The target, a MAGE domain-containing protein from a Candidatus Bathyarchaeota archaeon, is shown in whole or in part: MPPEEVRPESGVRIKKGELEVEVWGSREFVESTLEKLKEEFFKKEVLVTQTVKPSSPSMTFTEYLAEEAKVLGREPDTLKGYEKILLIGYYIYTTENRDFTYEDIERLKTEARLSGLENPRQYMGVLIRKGYVSETGTEGGKKVFRMLRRGLQYVESGFREAEA

The starting design is a 69-residue minibinder: SKERERLFERAWRRHRARGGKVSREEFEELFRVLYKGFNEYVRGQGLSEDERAREFFRVLRRNIRIRRN

A model of the two together, with the target as the first chain:
Amino acid sequence: MPPEEVRPESGVRIKKGELEVEVWGSREFVESTLEKLKEEFFKKEVLVTQTVKPSSPSMTFTEYLAEEAKVLGREPDTLKGYEKILLIGYYIYTTENRDFTYEDIERLKTEARLSGLENPRQYMGVLIRKGYVSETGTEGGKKVFRMLRRGLQYVESGFREAEA
Amino acid sequence: SKERERLFERAWRRHRARGGKVSREEFEELFRVLYKGFNEYVRGQGLSEDERAREFFRVLRRNIRIRRN
């Protein structure tokens, strides 16, 4: 077993009737969060059990886009080209916790049948200029890009730019 | 803050998109309590209010699950 997978994140499940809250992470985070929930939300003795955060992938990119369409109220394929790239970068950041490459863009756009990404280089230039992404270097001769805080926020806001 | 309000709305929409059955009022109260606990947990780390809101949203997505069976 790889060492980094020997100790999956543990946590607690707190339950009152049909309402359930699960919390995973460091012992300190889990315990402080459980205490706060007991004190300020549940306020009475509740069922608390131990749990382990699932290690399996939570969703494919296609499933992620289906969820995002509901959140946005529009189809992801209607987004601007550079916004489609941001969705790809965000997906990789949240599911694999790593930077992304042009190969990732090609693979995921093909999997999800996203249009308009035949020449991603010009969109990448826009993303870098807007401060949403940075080129962090190369790995195996391939350019690597990192989602910056502004880029993450732009995706999380539903593609609404912060007002200057 | 406006950042916290924007992040709450996104978290709420995400809950609804996943078929969540927690009422908006219940979800908002949970969000408030969890955020308050998170702020206490990160006390002394030198994070600005906006930084705390953004980090909490990521924690809420990655480390917390809220549902009604």

The binder begins with three helices and a terminal strand at the site. Helix 1 offers arginines to the target's acidic E67 and E68. Helix 2 lays L30, V33 and L34 against a hydrophobic patch formed by the target's L19, V21, L37 and F41. Helix 3 reaches the target's F29, Y90, Y93 and E156, and the strand pairs with the target's backbone between E18 and W24.

Every structure and outcome here is a computed view of the interface, not a laboratory measurement. Each round mutates the incumbent, meaning the best design so far, and is compared with it.

Round 1 concerns E3S/L34W/F57K/R65S, and predicted binding worsens sharply. The variant cannot be placed on the target with confidence. Previously, binder L34 touched target L37, F57 lay against target E156, and R65 formed a salt bridge with target E22 beside W24; E3 had no steady partner. Tryptophan may crowd the patch, and serine cannot keep the salt bridge, but no single mutation can be blamed.

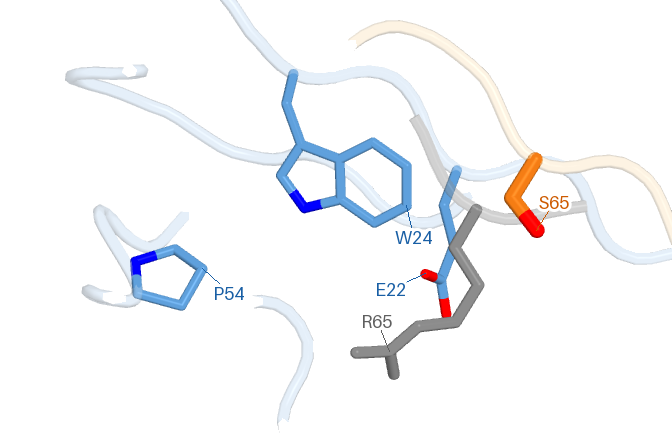
R65S near target E22, W24 and P54, with the old side chain in gray, the new one in orange and target residues in blue. Throughout, dashed lines are the polar contacts of just the one model drawn; only those that persist from model to model count as bonds in the text.

In round 2, R58Y appears to have no real effect on predicted binding. On helix 3, the arginine touched target L152 and formed a salt bridge with E156. Tyrosine hydrogen-bonds to that glutamate and rests against target Y93 and T94. Ring contact plausibly makes up for the lost charge pair, and the starting design remains the incumbent.

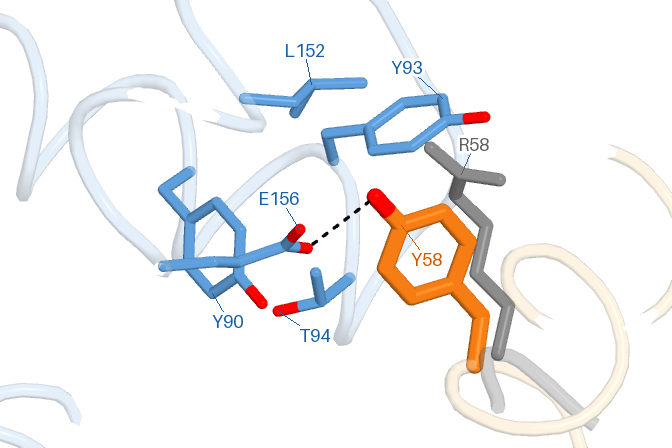
R58Y with target Y90, Y93, T94, L152 and E156.

With V33I/R61A present in round 3, the binder's grip is expected to hold. The larger isoleucine keeps valine's contacts with target K36, E40 and F41 but loses L37. Alanine gives up the arginine's hydrogen bond to target Y90 and touches T94 instead, suggesting that this bond is dispensable. Neither mutation is kept.

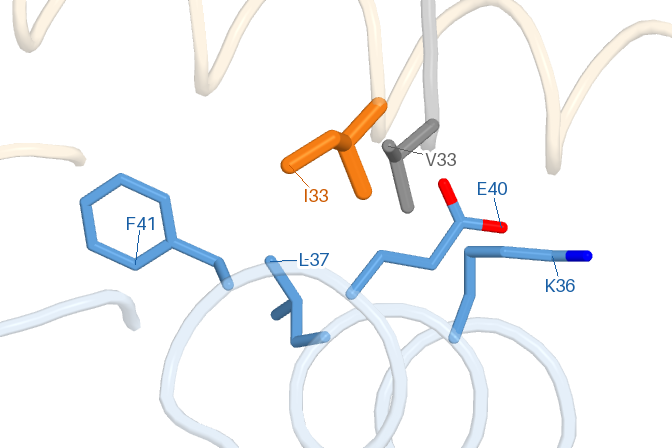
V33I among target K36, L37, E40 and F41.

Round 4 brings R13Q/E55D, and computed binding stays level. Binder position 13 only grazes target V71, before and after. On helix 3, the shorter aspartate gains a salt bridge to target R149 and a hydrogen bond to Q153, but also sits near the negative E156. Attraction and repulsion may cancel, and the incumbent stands.

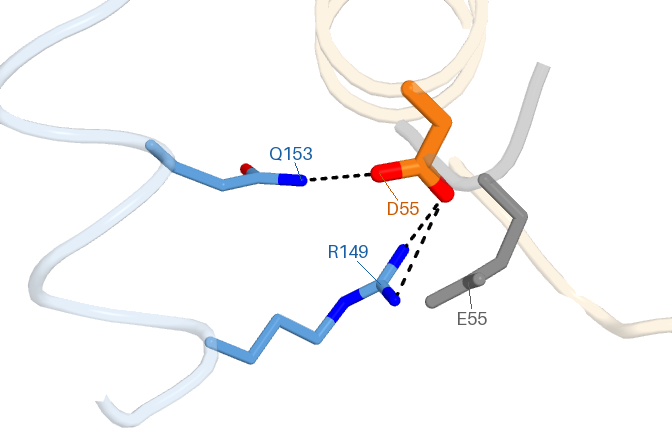
E55D beside target R149 and Q153.

In round 5, K36D/R54E/N63E/I64N appears to impair predicted binding severely, leaving no reliable bound structure. Binder K36 was paired with target E40, R54 touched Q153, N63 hydrogen-bonded to E9 and the backbone of W24, and I64 lightly brushed the target's strand. Adding acids to a binder that faces so many glutamates probably causes repulsion, although the individual effects cannot be separated.

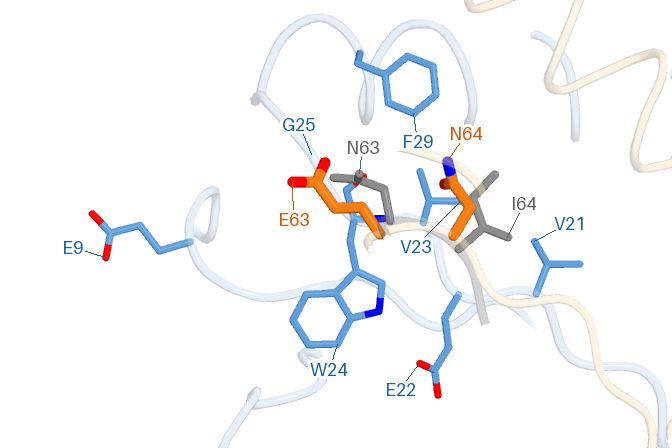
N63E and I64N near target E9, V21 through G25, and F29.

Given R18P/E40G/R62Y/I66L in round 6, the modelled grip loosens greatly. The binder shifts, losing the salt bridges from its R18 to target E67 and from its E40 to target K36. Tyrosine 62 lies against target T94 and T95, whereas arginine hydrogen-bonded to the backbone at K53 and Y93. Leucine 66 keeps the contact with target V21. Proline and glycine can also destabilize helices, so several causes are possible, and the set is dropped.

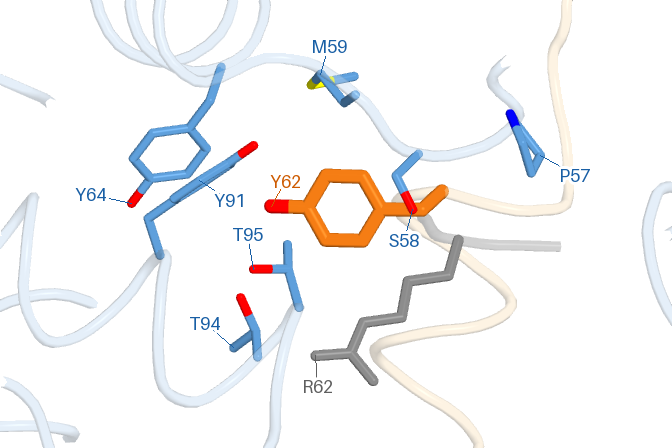
R62Y with target P57, S58, M59, Y64, Y91, T94 and T95.

Round 7 tests R61I, and predicted binding holds. Like alanine earlier, isoleucine trades the hydrogen bond to target Y90 for contact with T94. This single mutation strengthens the inference that position 61 can do without its positive charge here. It is not carried forward.

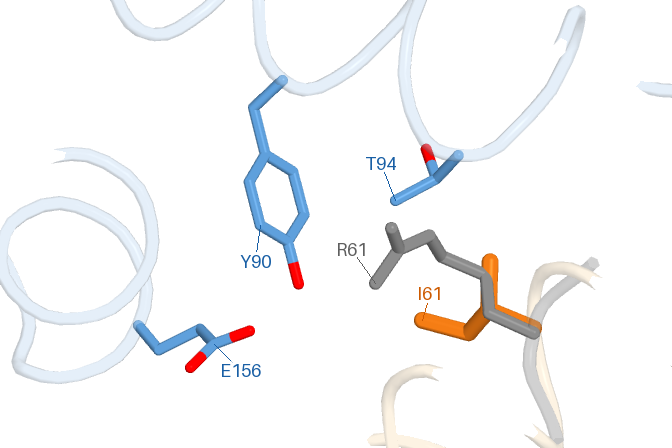
R61I near target Y90, T94 and E156.

In round 8, R10W/R62V/I66K/R68Y appears to weaken modelled binding greatly. The binder moves, and W10 merely brushes target E156, without the arginine's salt bridge to E68. V62 loses the hydrogen bonds to the target's backbone, while K66 and Y68 lose their hold on target V21 and E18. A charged lysine is probably a poor partner for valine, but it is only one suspect in this discarded set.

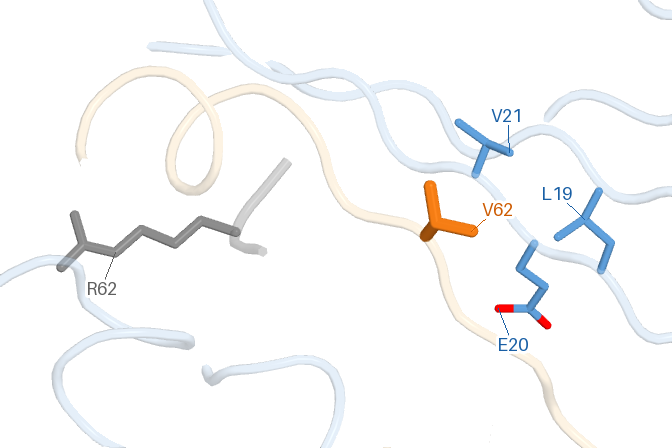
R62V near target L19, E20 and V21, with the old binder laid onto the new pose.

With E40D in round 9, the predicted grip stays much the same. This helix 2 acid still forms a salt bridge with target K36 despite being a carbon shorter. Either length evidently reaches the lysine, and the incumbent is unchanged.

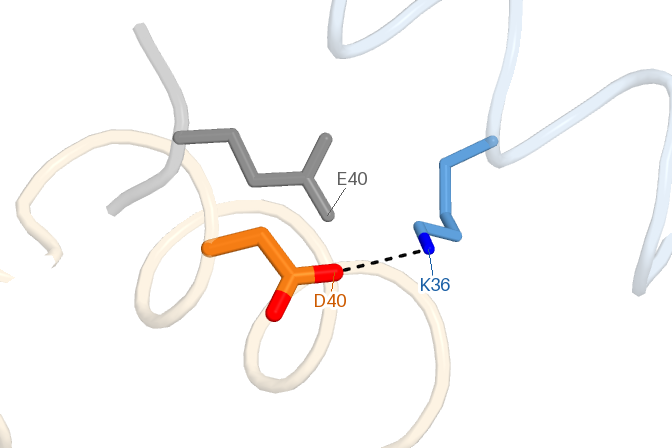
E40D opposite target K36.

Round 10 introduces R54K/R68I, and computed binding is about equal. Lysine loses the arginine's contact with target Q153 and only skims N97. On the binder's strand, isoleucine keeps target E18 and adds L19, a suitable hydrophobic neighbor. Small gains and losses may balance, and the pair is set aside.

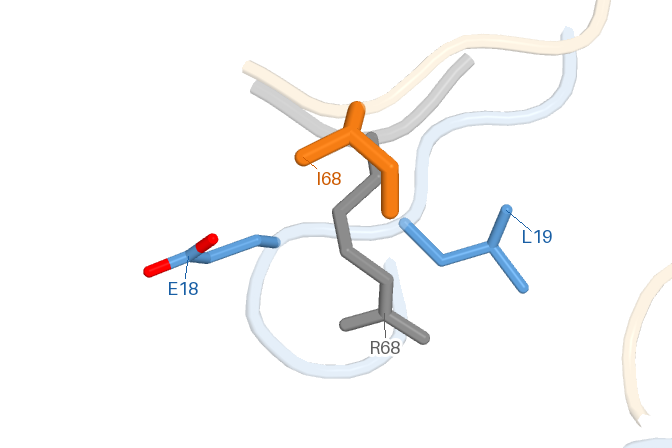
R68I beside target E18 and L19, with the old binder laid onto the new pose.

In round 11, V22F/E51Q/R61K/I66K appears to damage predicted binding badly, and no dependable pose emerges. Binder V22 and E51 had only glancing contact with target L19 and R149, and R61, which bonded to Y90, has already tolerated replacement. Suspicion therefore falls on I66K, which again removes a hydrophobic partner for target V21, though the bulky F22 could also interfere.

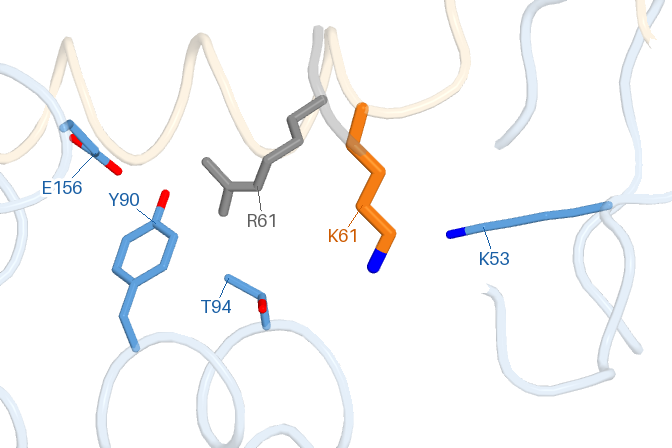
R61K near target K53, Y90, T94 and E156, with the variant laid onto the earlier design's pose.

Given E26D/R58Y in round 12, the grip is predicted to hold steady. Binder position 26, on helix 2, stays peripheral, just brushing target F41. Y58 again replaces the salt bridge to target E156 with a hydrogen bond and leans on Y93. The exchange looks as even as in round 2, and neither mutation is adopted.

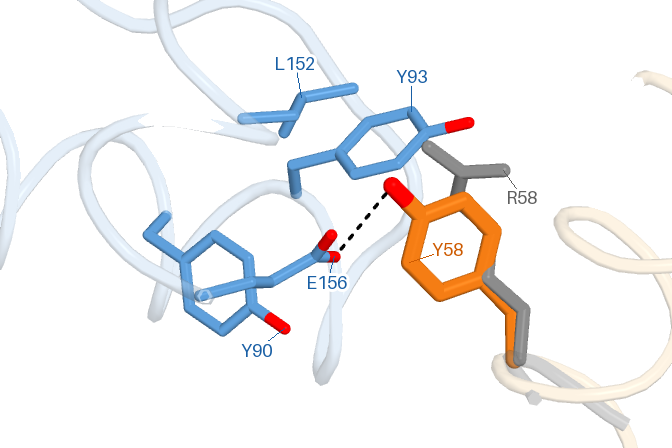
R58Y with target Y90, Y93, L152 and E156.

Round 13 examines R18P/N63L, and modelled binding is essentially unchanged. Proline forfeits the salt bridge to target E67. Leucine gives up asparagine's side-chain hydrogen bonds but nestles against target E4, W24, G25 and F29, and the backbone pairing with W24 survives. The incumbent stays, and R18P alone now seems unlikely to explain round 6.

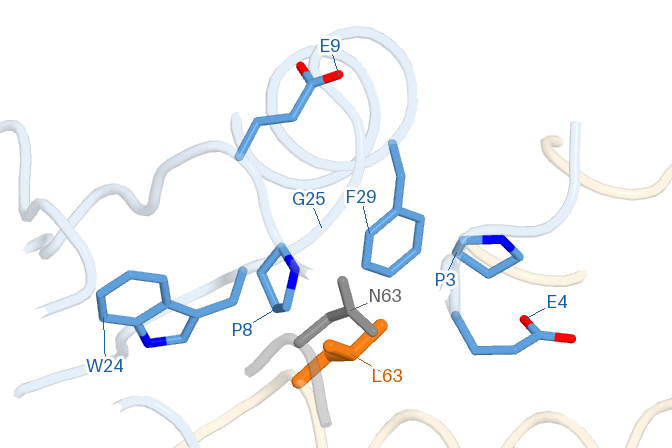
N63L among target P3, E4, P8, E9, W24, G25 and F29.

In round 14, E55R appears to improve predicted binding. The glutamate only grazed target R149, and the arginine has no steady partner. Binder D50 now touches R149, but other contacts disappear, so the contacts do not explain the gain. A more positive helix 3 may simply suit the acidic surroundings. E55R is carried forward in the new incumbent.

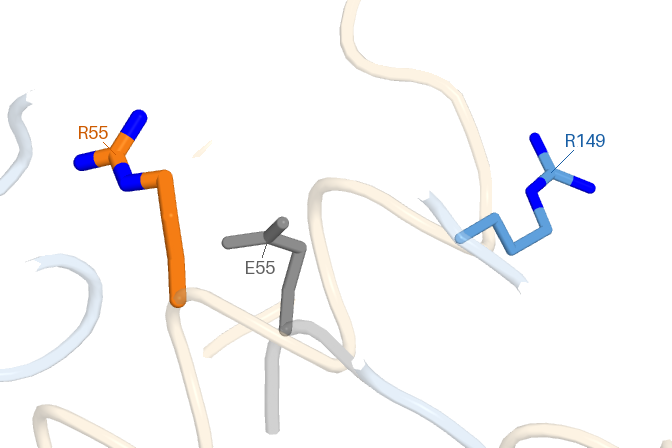
E55R near target R149.

With R10I/R58Y added in round 15, the binder's grip is expected to tighten. The pose shifts. Where R10 met target E68 and E156, I10 rests against E67, K70 and V71. R58, which in the incumbent hydrogen-bonded to target N97, becomes a tyrosine that bonds to E68 and lies against V71, Y90 and E156. Binder L7 also reaches target V71, while R6 bonds to the backbone there.

Covering this valine with nonpolar groups plausibly outweighs the lost salt bridges. Since R58Y was neutral earlier, the gain may come from I10, from the pairing, or from the R55 background. Both mutations join the incumbent.

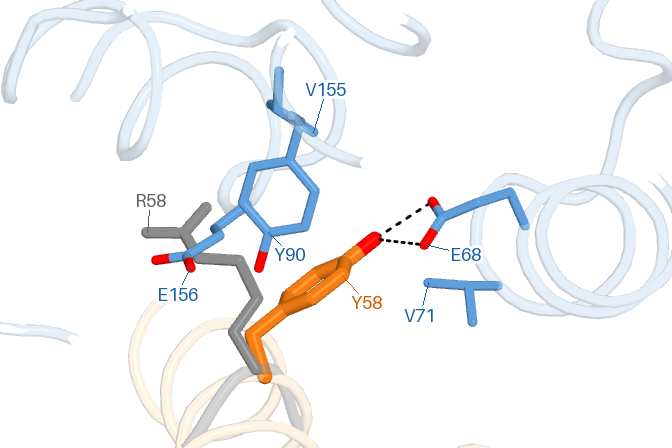
R58Y with target E68, V71, Y90, V155 and E156, with the old binder laid onto the new pose.

Round 16 concerns N39S/F57Y, and predicted binding holds. Binder position 39 has no steady target contact in either form. On helix 3, tyrosine keeps phenylalanine's contact with target V71 but loses E67. Either ring seems able to cover the valine, and neither mutation is retained.

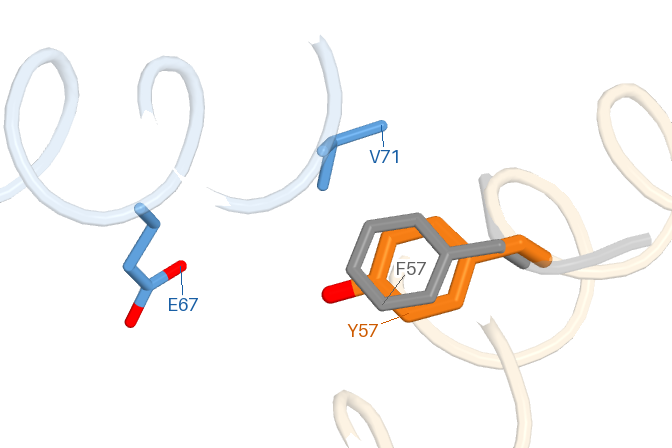
F57Y beside target E67 and V71.

In round 17, E26D/K36I/R62L/R67D appears to impair computed binding severely, with no trustworthy placement on the target. E26D was tolerated before. The others remove salt bridges from binder K36 to target E40, R62 to E156, and R67 to E20 and E22. Aspartate 67 would also face acids across the paired strands. Lost charge complementarity is the likely reason, and the incumbent stands.

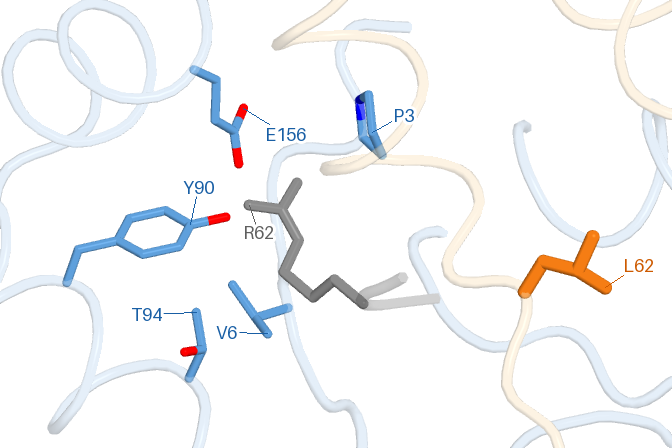
R62L near target P3, V6, Y90, T94 and E156, with the variant laid onto the earlier design's pose.

Given R13E/F38V/N39S/E40D in round 18, the predicted grip tightens. Binder R13 had no steady partner, whereas E13 forms a salt bridge with target K70. F38 only skimmed target P3, whereas V38 sits against F29, and binder Y41 gains a hydrogen bond to target E28. S39 stays clear of the target, and binder D40 keeps the bridge to target K36. N39S and E40D were neutral in earlier rounds, which points toward R13E or F38V without isolating either. All four are kept.

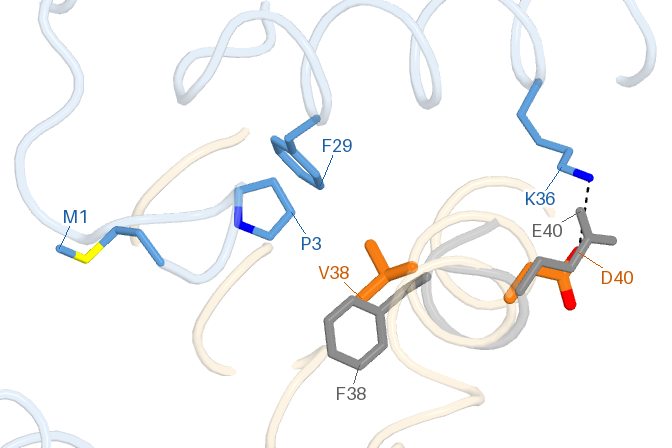
F38V and E40D with target M1, P3, F29 and K36.

The best design overall carries R10I/R13E/F38V/N39S/E40D/E55R/R58Y. Its interface is modelled with confidence, and it is predicted to bind far better than the start: SKERERLFEIAWERHRARGGKVSREEFEELFRVLYKGVSDYVRGQGLSEDERARRFFYVLRRNIRIRRN

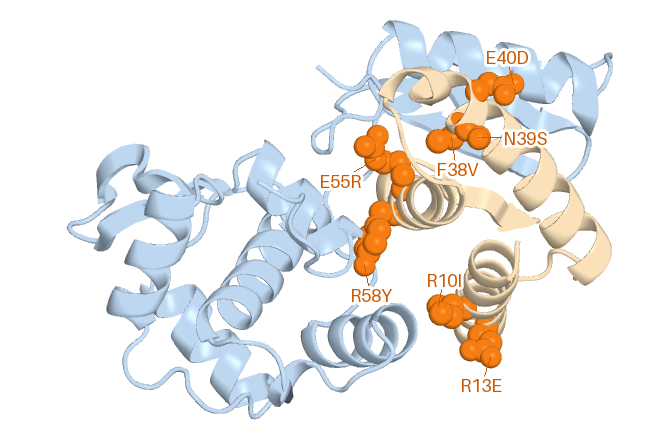
The whole final complex, with the target in pale blue, the binder in pale orange and side chains that differ from the start as orange spheres.

The predictions favor a binder that covers the target's hydrophobic spots. Binder L7, I10 and an aromatic ring at 57 surround target V71, with Y58 nearby bonding to E68. Binder L30, V33, L34 and I66 cover the patch around target V21, L37 and F41, while V38, Y41 and V59 meet target F29. The terminal strand keeps its backbone pairing with target E18, E20 and E22.

Around these contacts, the favored charges are local opposites. Binder R14 and R18 face target E67 and E63, K36 faces E40, R55 reaches E4, R62 faces E156, and R65 and R67 face E22 and E20. Acids belong at binder 13 and 40, opposite target K70 and K36. Position 61 tolerated uncharged residues in the starting pose, although its arginine pairs with target E67 and E68 in the final one.

The predictions argue against placing acids opposite the target's glutamates, putting lysine at binder 66, or replacing binder K36 or R62. Each warning comes from mutations made in groups, so it marks a likely risk rather than an isolated cause.